A histidine flanked by valines sits in a strand at the antibody-facing site of this DUF2591 domain-containing protein from Nitrosomonadaceae. Around it lie loops rich in acidic residues and helices bearing aromatics and lysines.

Target: MKVSELKDELLDYWVAKASDIAEVHVVDSNCLVNGSRWKPSVDWAQGGPIIEREGINLSHSLEPGSEHCTAYMRSGRHRQKGLTPLIAAMRCYVDFKFGDAVTD

Starting Fv: VH: QVQLVQSGAEVRKPGASVTVSCKTSGYTFTHYQIVWVRQAPGQGLEWMGVINRNPDNNYFAQKFKGRVTLTRDTSTSTVFMELSSLRSDDTAIYYCARKKPLRYGKSLIEAYVFWGQGTLVTVSS VL: DIVMTQSPLSLPVTPGEAASISCRSSQSLLSEYGYSFLDWYLQKPGQSPQLLIYLVSNRFTGVPHRFSGSGSGTEFTLKISRVEAEDVGVYYCMQSLKLPTFGQGTKVEIK

In silico complex, binder last:
Amino acid sequence: MKVSELKDELLDYWVAKASDIAEVHVVDSNCLVNGSRWKPSVDWAQGGPIIEREGINLSHSLEPGSEHCTAYMRSGRHRQKGLTPLIAAMRCYVDFKFGDAVTD
Amino acid sequence: QVQLVQSGAEVRKPGASVTVSCKTSGYTFTHYQIVWVRQAPGQGLEWMGVINRNPDNNYFAQKFKGRVTLTRDTSTSTVFMELSSLRSDDTAIYYCARKKPLRYGKSLIEAYVFWGQGTLVTVSS
Amino acid sequence: DIVMTQSPLSLPVTPGEAASISCRSSQSLLSEYGYSFLDWYLQKPGQSPQLLIYLVSNRFTGVPHRFSGSGSGTEFTLKISRVEAEDVGVYYCMQSLKLPTFGQGTKVEIK
Repeated sequence: MKVSELKDELLDYWVAKASDIAEVHVVDSNCLVNGSRWKPSVDWAQGGPIIEREGINLSHSLEPGSEHCTAYMRSGRHRQKGLTPLIAAMRCYVDFKFGDAVTD
Repeated sequence: QVQLVQSGAEVRKPGASVTVSCKTSGYTFTHYQIVWVRQAPGQGLEWMGVINRNPDNNYFAQKFKGRVTLTRDTSTSTVFMELSSLRSDDTAIYYCARKKPLRYGKSLIEAYVFWGQGTLVTVSS
Repeated sequence: DIVMTQSPLSLPVTPGEAASISCRSSQSLLSEYGYSFLDWYLQKPGQSPQLLIYLVSNRFTGVPHRFSGSGSGTEFTLKISRVEAEDVGVYYCMQSLKLPTFGQGTKVEIK
């Protein structure tokens, strides 16, 4: 699966994997880390620390009807887009750890 | 197909160290953690620890902290488990294992589906 | 660490009879949303462990329907409706809510 296509609970799942979290599951479309809610792609309290720690860069475009947030790391070597800054950043983080595709 | 193939049986004296290898194939090595589980003769399974991409995030059961070192060689897709300061009660079969994400409706549950064949380590004087 | 306690530790059965294995955890295995993270493994003689049941009650691919799991929170049960010779081995429960831990194992034998 392309990282650019990850969304919702699957994006959150792979962010947990990228963070070396040992116990992650998805139950009824809800990602859980050690039994607790994990939603870094929508919750700034969870995604923000990742952005800060990893040095994820964000930029915005005013283009209508597109994924207008861009995130990049390592001088643009890892670049992803999203409908929100958190989605773009979390995709970029997964790309940084695993490359532009993940398999299960 | 995912495969985990372990190195052969080892014999050591108390106080020595041993290294068991786990060569992986059939998946992208850096995308999944490998865990180590052991089983002493006539005893149950004990979860030992997990190797992560960042070695600072490696995680161990309290019983094994300070004696287990987990390393990897990405170029050969191989994980290494070193157990130091061996005692006779470290005699066991050592397994490497990997989780598989199992789809169930709107759920994705990880369970230990892939196991190595086991490596017998015997510690005797 | 979460301690897992199985009973019985040894379970001789006559072929065709039912078997029941109990597993208790020192802490609740319930997550947010009410799911308990408890799996069952079978280790046949001379083999590596194999996954039998995950998330309390879901049979892994290829596991016969005579195996069923139930329970929630701290108490869980594995049932084999009609034991066959191929079911001999040691059964382990394992929790995956936090750092994984196994029960002591239940040795099932044909008598």

All structures and binding changes here were computed by a model that judges predicted interfaces, and none was measured. Numbering runs sequentially along each chain. Antibody residues are marked VH or VL, and unmarked residues belong to the target. Each variant was compared with the baseline, the best design up to that point.

With VH R103->K/VH E110->Y, both in CDR-H3, the modelled interface deteriorated. VH R103 had formed a salt bridge with D104, whereas the lysine found no steady partner. The tyrosine retained the glutamate's hydrogen bonds to Y13 and H25 but could not pair with the charge of K17. Either lost salt bridge could have mattered.

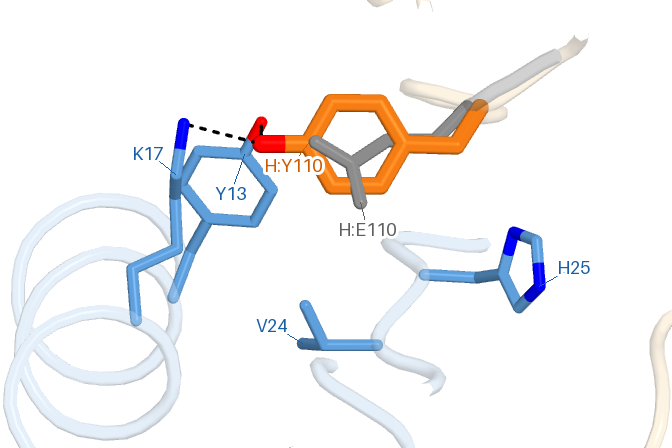
VH E110->Y near Y13, K17 and H25, with the old side chain gray, the new one orange and target residues blue. In every panel, a dashed line is a polar contact in that particular model; some don't hold up in repeat predictions, and the text doesn't count them.

VH N57->D/VL E32->Q was a poorer predicted binder. In CDR-H2, an asparagine that hydrogen-bonded to D20 became an acid facing another acid. In CDR-L1, glutamine still touched R37 but gave up the salt bridge and the backbone bond to G35. Both charge changes looked unfavorable.

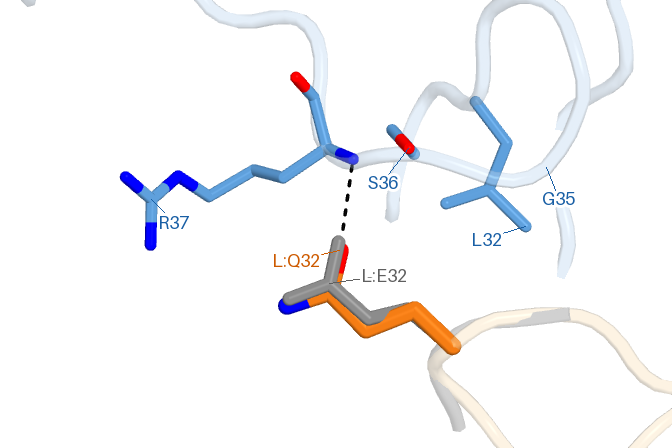
VL E32->Q beside G35, S36 and R37.

VH Y32->F/VH R53->K left predicted affinity about the same, and the baseline stayed. Without its hydroxyl, the CDR-H1 ring lost its hydrogen bond to the T103 backbone. The CDR-H2 lysine traded packing on F98 for a bond to the K97 backbone. Either these contacts mattered little or the changes offset each other.

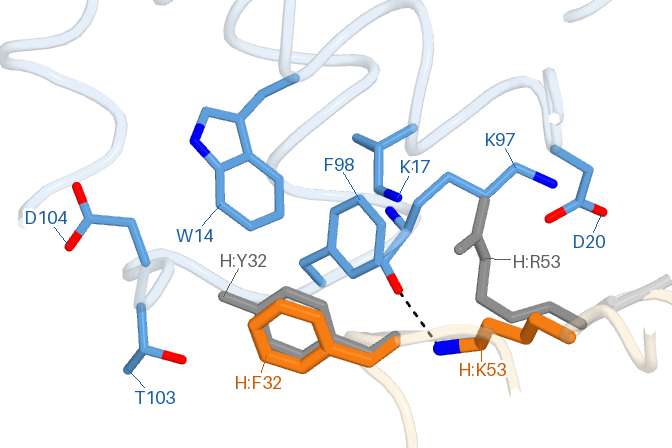
VH R53->K and VH Y32->F, with K97, F98, T103 and D104.

Predicted affinity fell with VH R53->P/VL F37->K. Proline made no steady contact, and neighboring VH N54 lost its backbone bond to D20. VL F37 in CDR-L1 had covered H25, V27 and L32, but lysine reached only H25. A charged side chain was probably a poor cover for that largely hydrophobic strand surface.

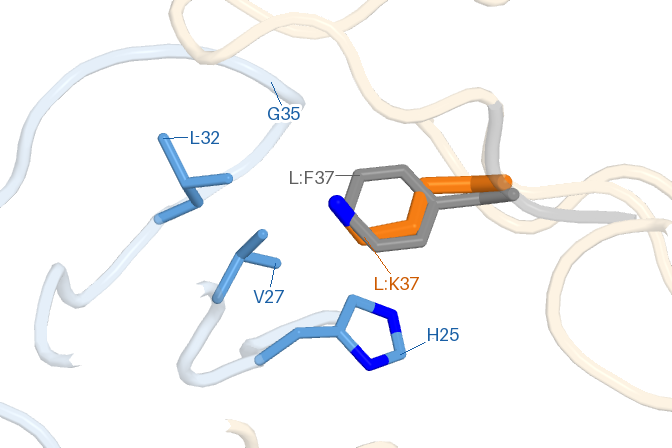
VL F37->K by H25, V27 and L32.

VL Y33->L/VL P100->S came out ahead in the prediction and became the baseline. The CDR-L1 leucine gave up the tyrosine's hydrogen bonds to N30 and R37, kept packing against N30 and L32, and added V27. In CDR-L3, serine hydrogen-bonded to E23, where proline had only rested against it. Each side chain plausibly suited its surroundings better, aliphatic against valine and hydroxyl against carboxylate, though neither was tried alone.

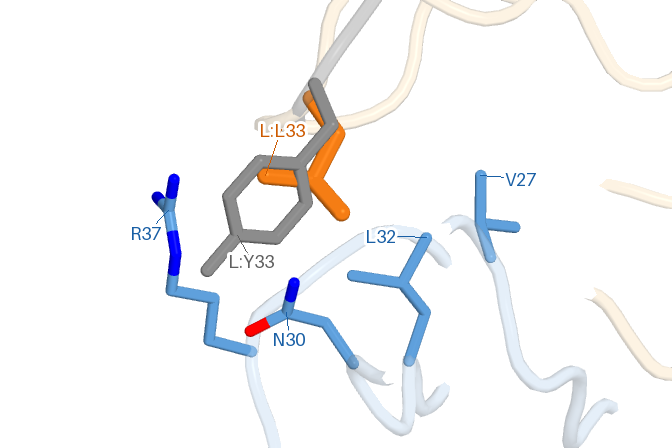
VL Y33->L among V27, N30, L32 and R37.

VH S107->I/VL S96->E was predicted to be harmful. Isoleucine in CDR-H3 lay against V27 but could not make the serine's hydrogen bond to the D28 backbone, and adjacent VH K106 lost touch with D28 and S29. The CDR-L3 glutamate lost a backbone bond to H25 and brought negative charge close to E23, a likely source of repulsion.

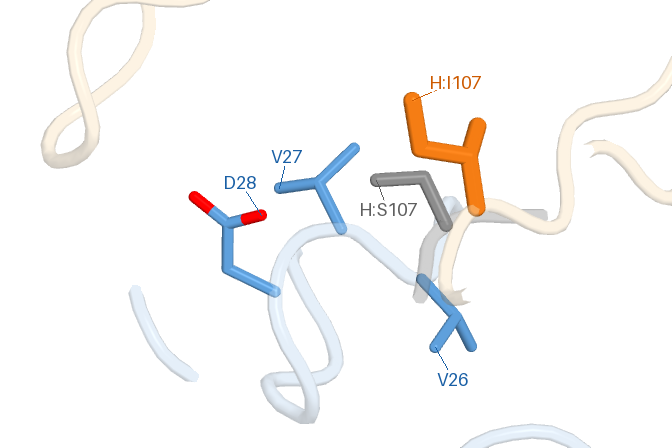
VH S107->I next to V26, V27 and D28.

VH Y32->D/VL L97->F came out behind in the prediction. Aspartate lost the tyrosine's bond to the T103 backbone and replaced it with nothing steady. The CDR-L3 phenylalanine extended the leucine's contact with G35 to N34. Since the same bond had been lost earlier without evident cost, an acid near the target's acidic tail or the larger ring may have been responsible.

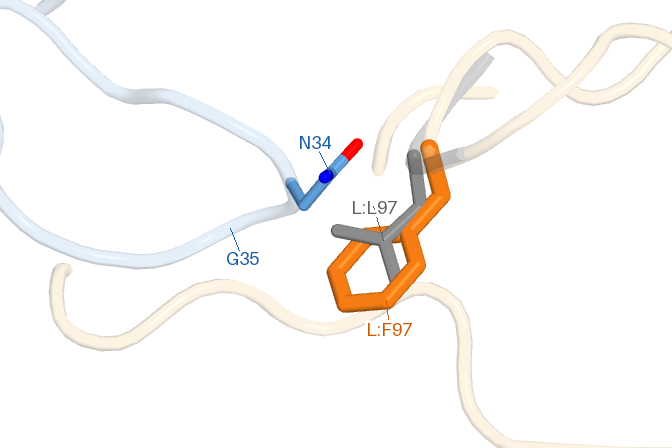
VL L97->F alongside N34 and G35.

The modelled interface also deteriorated with VH N57->H/VH E110->W. Histidine preserved the asparagine's contacts with D20. Tryptophan packed against Y13, K17 and H25, but the salt bridge to K17 was gone, as was the bond from VH K99 to the A22 backbone. Both aromatic replacements of VH E110 shared these losses, suggesting that extra surface was no substitute for the charge.

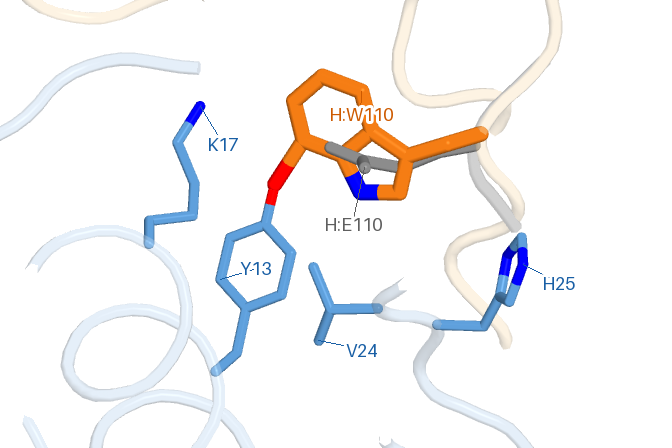
VH E110->W with Y13, K17 and H25.

Predicted affinity rose with VH Y32->H/VH L108->I, and both substitutions were carried forward. Histidine lost the T103 bond and only grazed D104. In CDR-H3, isoleucine kept the leucine's packing on Y13 and V26 and its backbone pairing with V26. A beta-branched residue may suit such strand-like pairing, and nearby VH P101 gained contact with D104, but the contacts did not clearly explain the improvement.

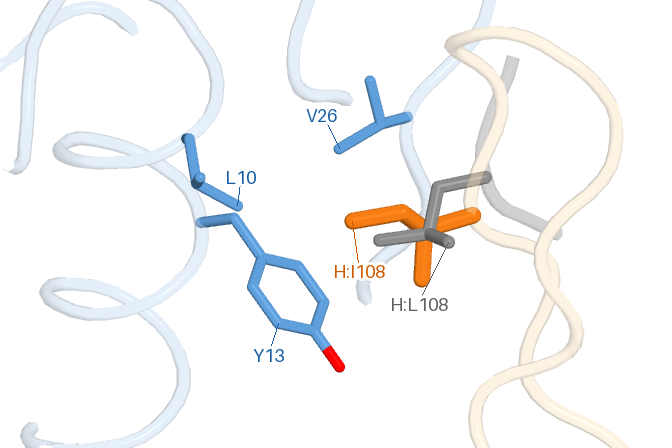
VH L108->I beside L10, Y13 and V26.

VH N57->S/VH P101->Y was a far poorer predicted binder. Serine maintained the contacts with D20. The CDR-H3 tyrosine reached Y13 as well as the proline's partner D104, yet VH R103 lost its salt bridge, and VH Q33 and VH K99 lost their bonds to the D20 and A22 backbones. The bulky ring may have displaced its neighbors.

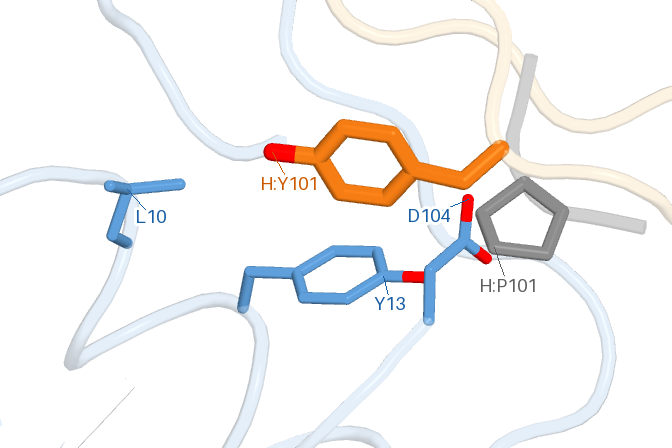
VH P101->Y near L10, Y13 and D104.

VH N52->S/VL S96->M was predicted to be harmless but offered no gain, so it was not kept. The CDR-H2 serine lay against D20 as asparagine had, and methionine retained the backbone bond to H25. VL position 96 apparently had room for a longer neutral side chain, which pointed to charge as the drawback of the earlier glutamate.

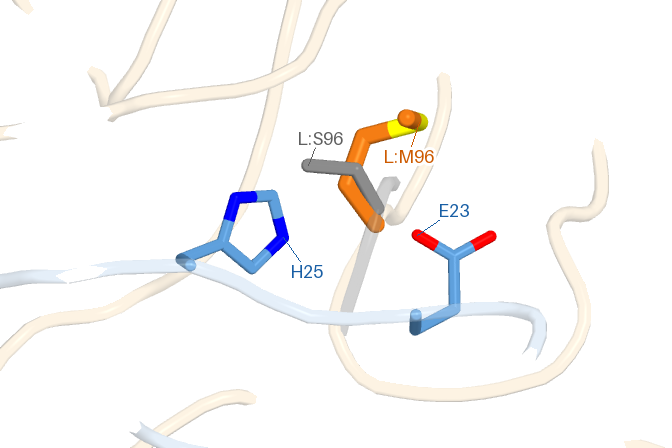
VL S96->M by E23 and H25.

The prediction barely moved with VH P101->G/VL E32->D, and the baseline stood. Aspartate reproduced the glutamate's contacts with G35, S36 and R37. Glycine only brushed Y13 and D104 where proline had packed on D104. The VH R103 salt bridge disappeared here too, so its loss alone was unlikely to explain the large drop seen with tyrosine at VH position 101.

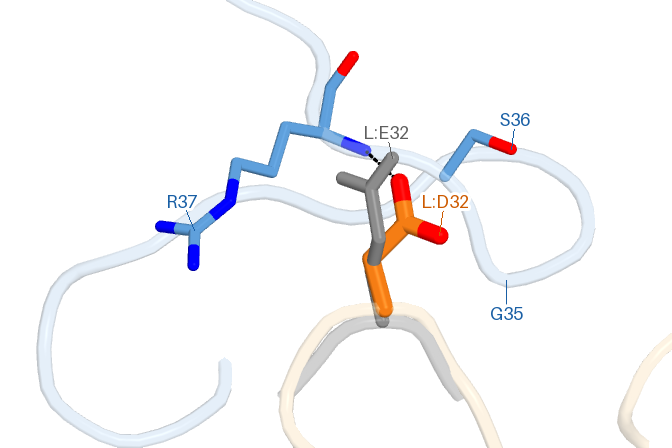
VL E32->D against G35, S36 and R37.

With VH Q33->F/VH I108->V, predicted affinity fell sharply. The CDR-H1 phenylalanine exchanged a hydrogen bond to the D20 backbone for packing on K17, D20 and A22, while VH K99 lost its bond to A22. Valine still paired with V26 but no longer reached Y13, which both leucine and isoleucine had touched. A ring crowding a polar loop, an underfilled hydrophobic spot, or both could account for this.

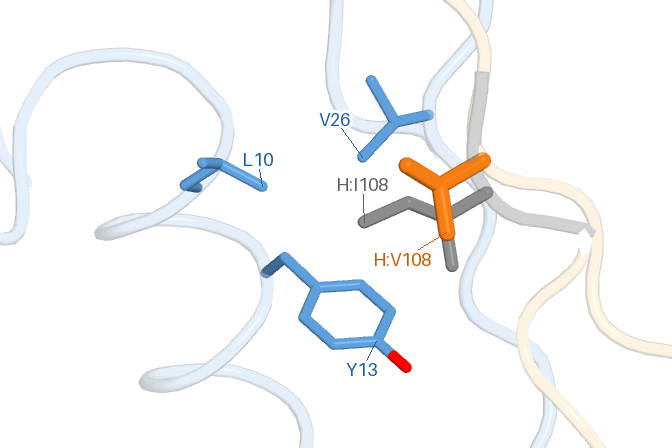
VH I108->V with L10, Y13 and V26.

VH N54->P/VL S96->D came out behind in the prediction. Proline has no backbone NH to donate, and the CDR-H2 bond from this position to D20 vanished. Aspartate kept the backbone bond to H25 and added a side-chain one, but it placed negative charge near E23, just as glutamate had.

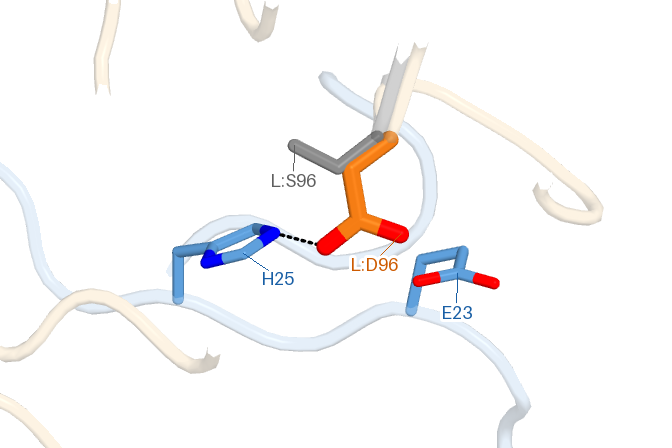
VL S96->D beside E23 and H25.

VH Y112->M/VL L55->I was predicted to be harmful. Neither position, in CDR-H3 and CDR-L2 respectively, touched the target steadily before or after. Direct contacts therefore offered no explanation, although these residues may have supported the binding loops.

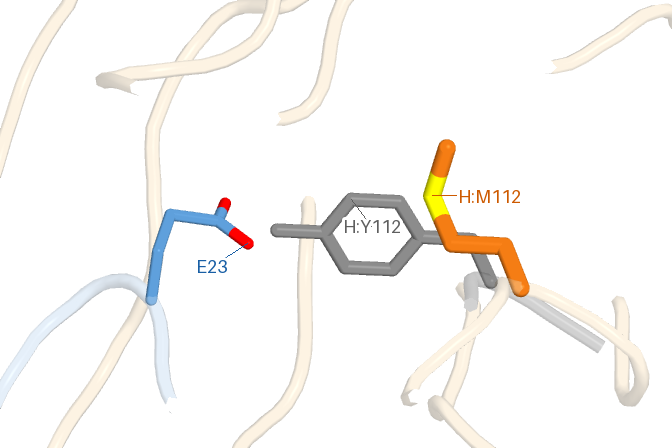
VH Y112->M, shown with E23.

The modelled interface deteriorated with VH I109->L/VL S100->I. The CDR-H3 isoleucine had packed on H25, whereas leucine only skimmed the strand from H25 to V27. Replacing the VL serine removed its hydrogen bond to E23, and VL L33 and VL Y35 lost packing on V27 and D28. The result was consistent with a need for a snug shape at H25 and a polar partner for E23.

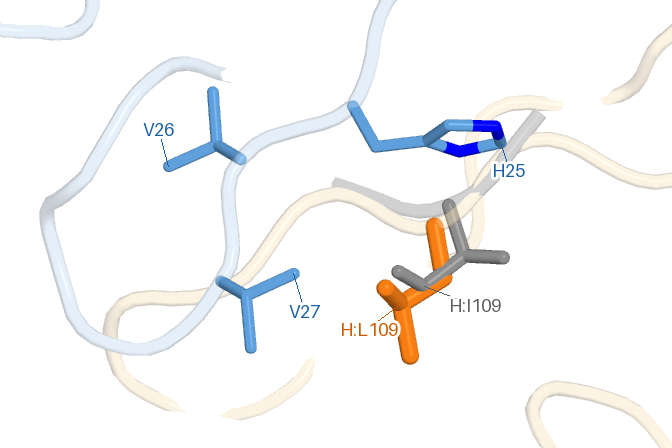
VH I109->L along H25, V26 and V27.

VH R53->L/VH Y104->R was a better predicted binder and became the baseline. VH R53, by then bonded to the K97 backbone, gave way to a leucine that packed on F98 and bonded to D20 through its own backbone. A hydrophobic side chain plausibly suited F98, and it removed positive charge near K97. Neither residue at VH position 104 in CDR-H3 made steady contact, though the arginine could have helped through longer-range attraction to the acidic loops.

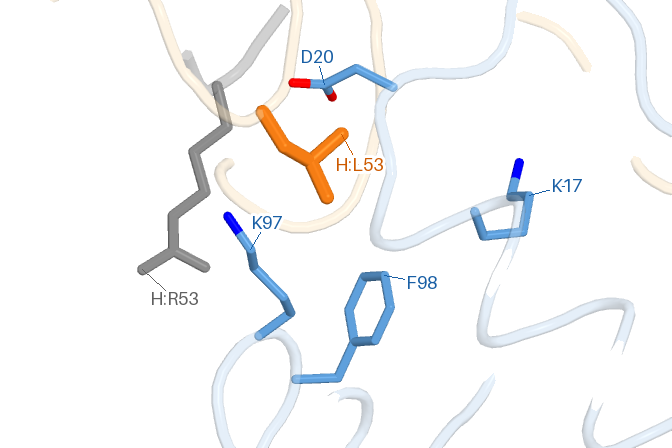
VH R53->L among K17, D20, K97 and F98.

That design was the best overall and a far better predicted binder than the start, with a confidently modelled interface. It carried VH Y32->H/VH R53->L/VH Y104->R/VH L108->I and VL Y33->L/VL P100->S.

Final Fv: VH: QVQLVQSGAEVRKPGASVTVSCKTSGYTFTHHQIVWVRQAPGQGLEWMGVINLNPDNNYFAQKFKGRVTLTRDTSTSTVFMELSSLRSDDTAIYYCARKKPLRRGKSIIEAYVFWGQGTLVTVSS VL: DIVMTQSPLSLPVTPGEAASISCRSSQSLLSELGYSFLDWYLQKPGQSPQLLIYLVSNRFTGVPHRFSGSGSGTEFTLKISRVEAEDVGVYYCMQSLKLSTFGQGTKVEIK

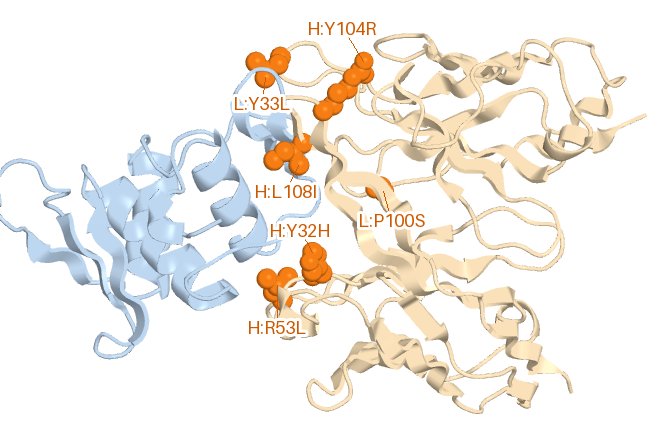
The final complex, with the target pale blue, the Fv pale orange and side chains that differ from the start as orange spheres.

Because substitutions came in pairs, the preferences of single positions remain inferences. The predictions favor a CDR-H3 lying along the strand around H25, with isoleucine at VH 108 long enough to reach both Y13 and V26, isoleucine at VH 109 against H25, and glutamate at VH 110 pairing with K17. They also favor hydrophobic cover for H25, V27 and L32 from VL L33 and VL F37, and leucine at VH 53 against F98.

Around this core, the predictions favor polar partners: VH N57 and the VH N54 backbone for D20, VH K99 and VL S100 for E23, and either acid at VL 32 beside the loop from G35 to R37. They disfavor acids facing D20 or E23, prolines at VH 53 or 54, and aromatic rings at VH 33, 101 or 110, where added packing came with the loss of hydrogen bonds or salt bridges.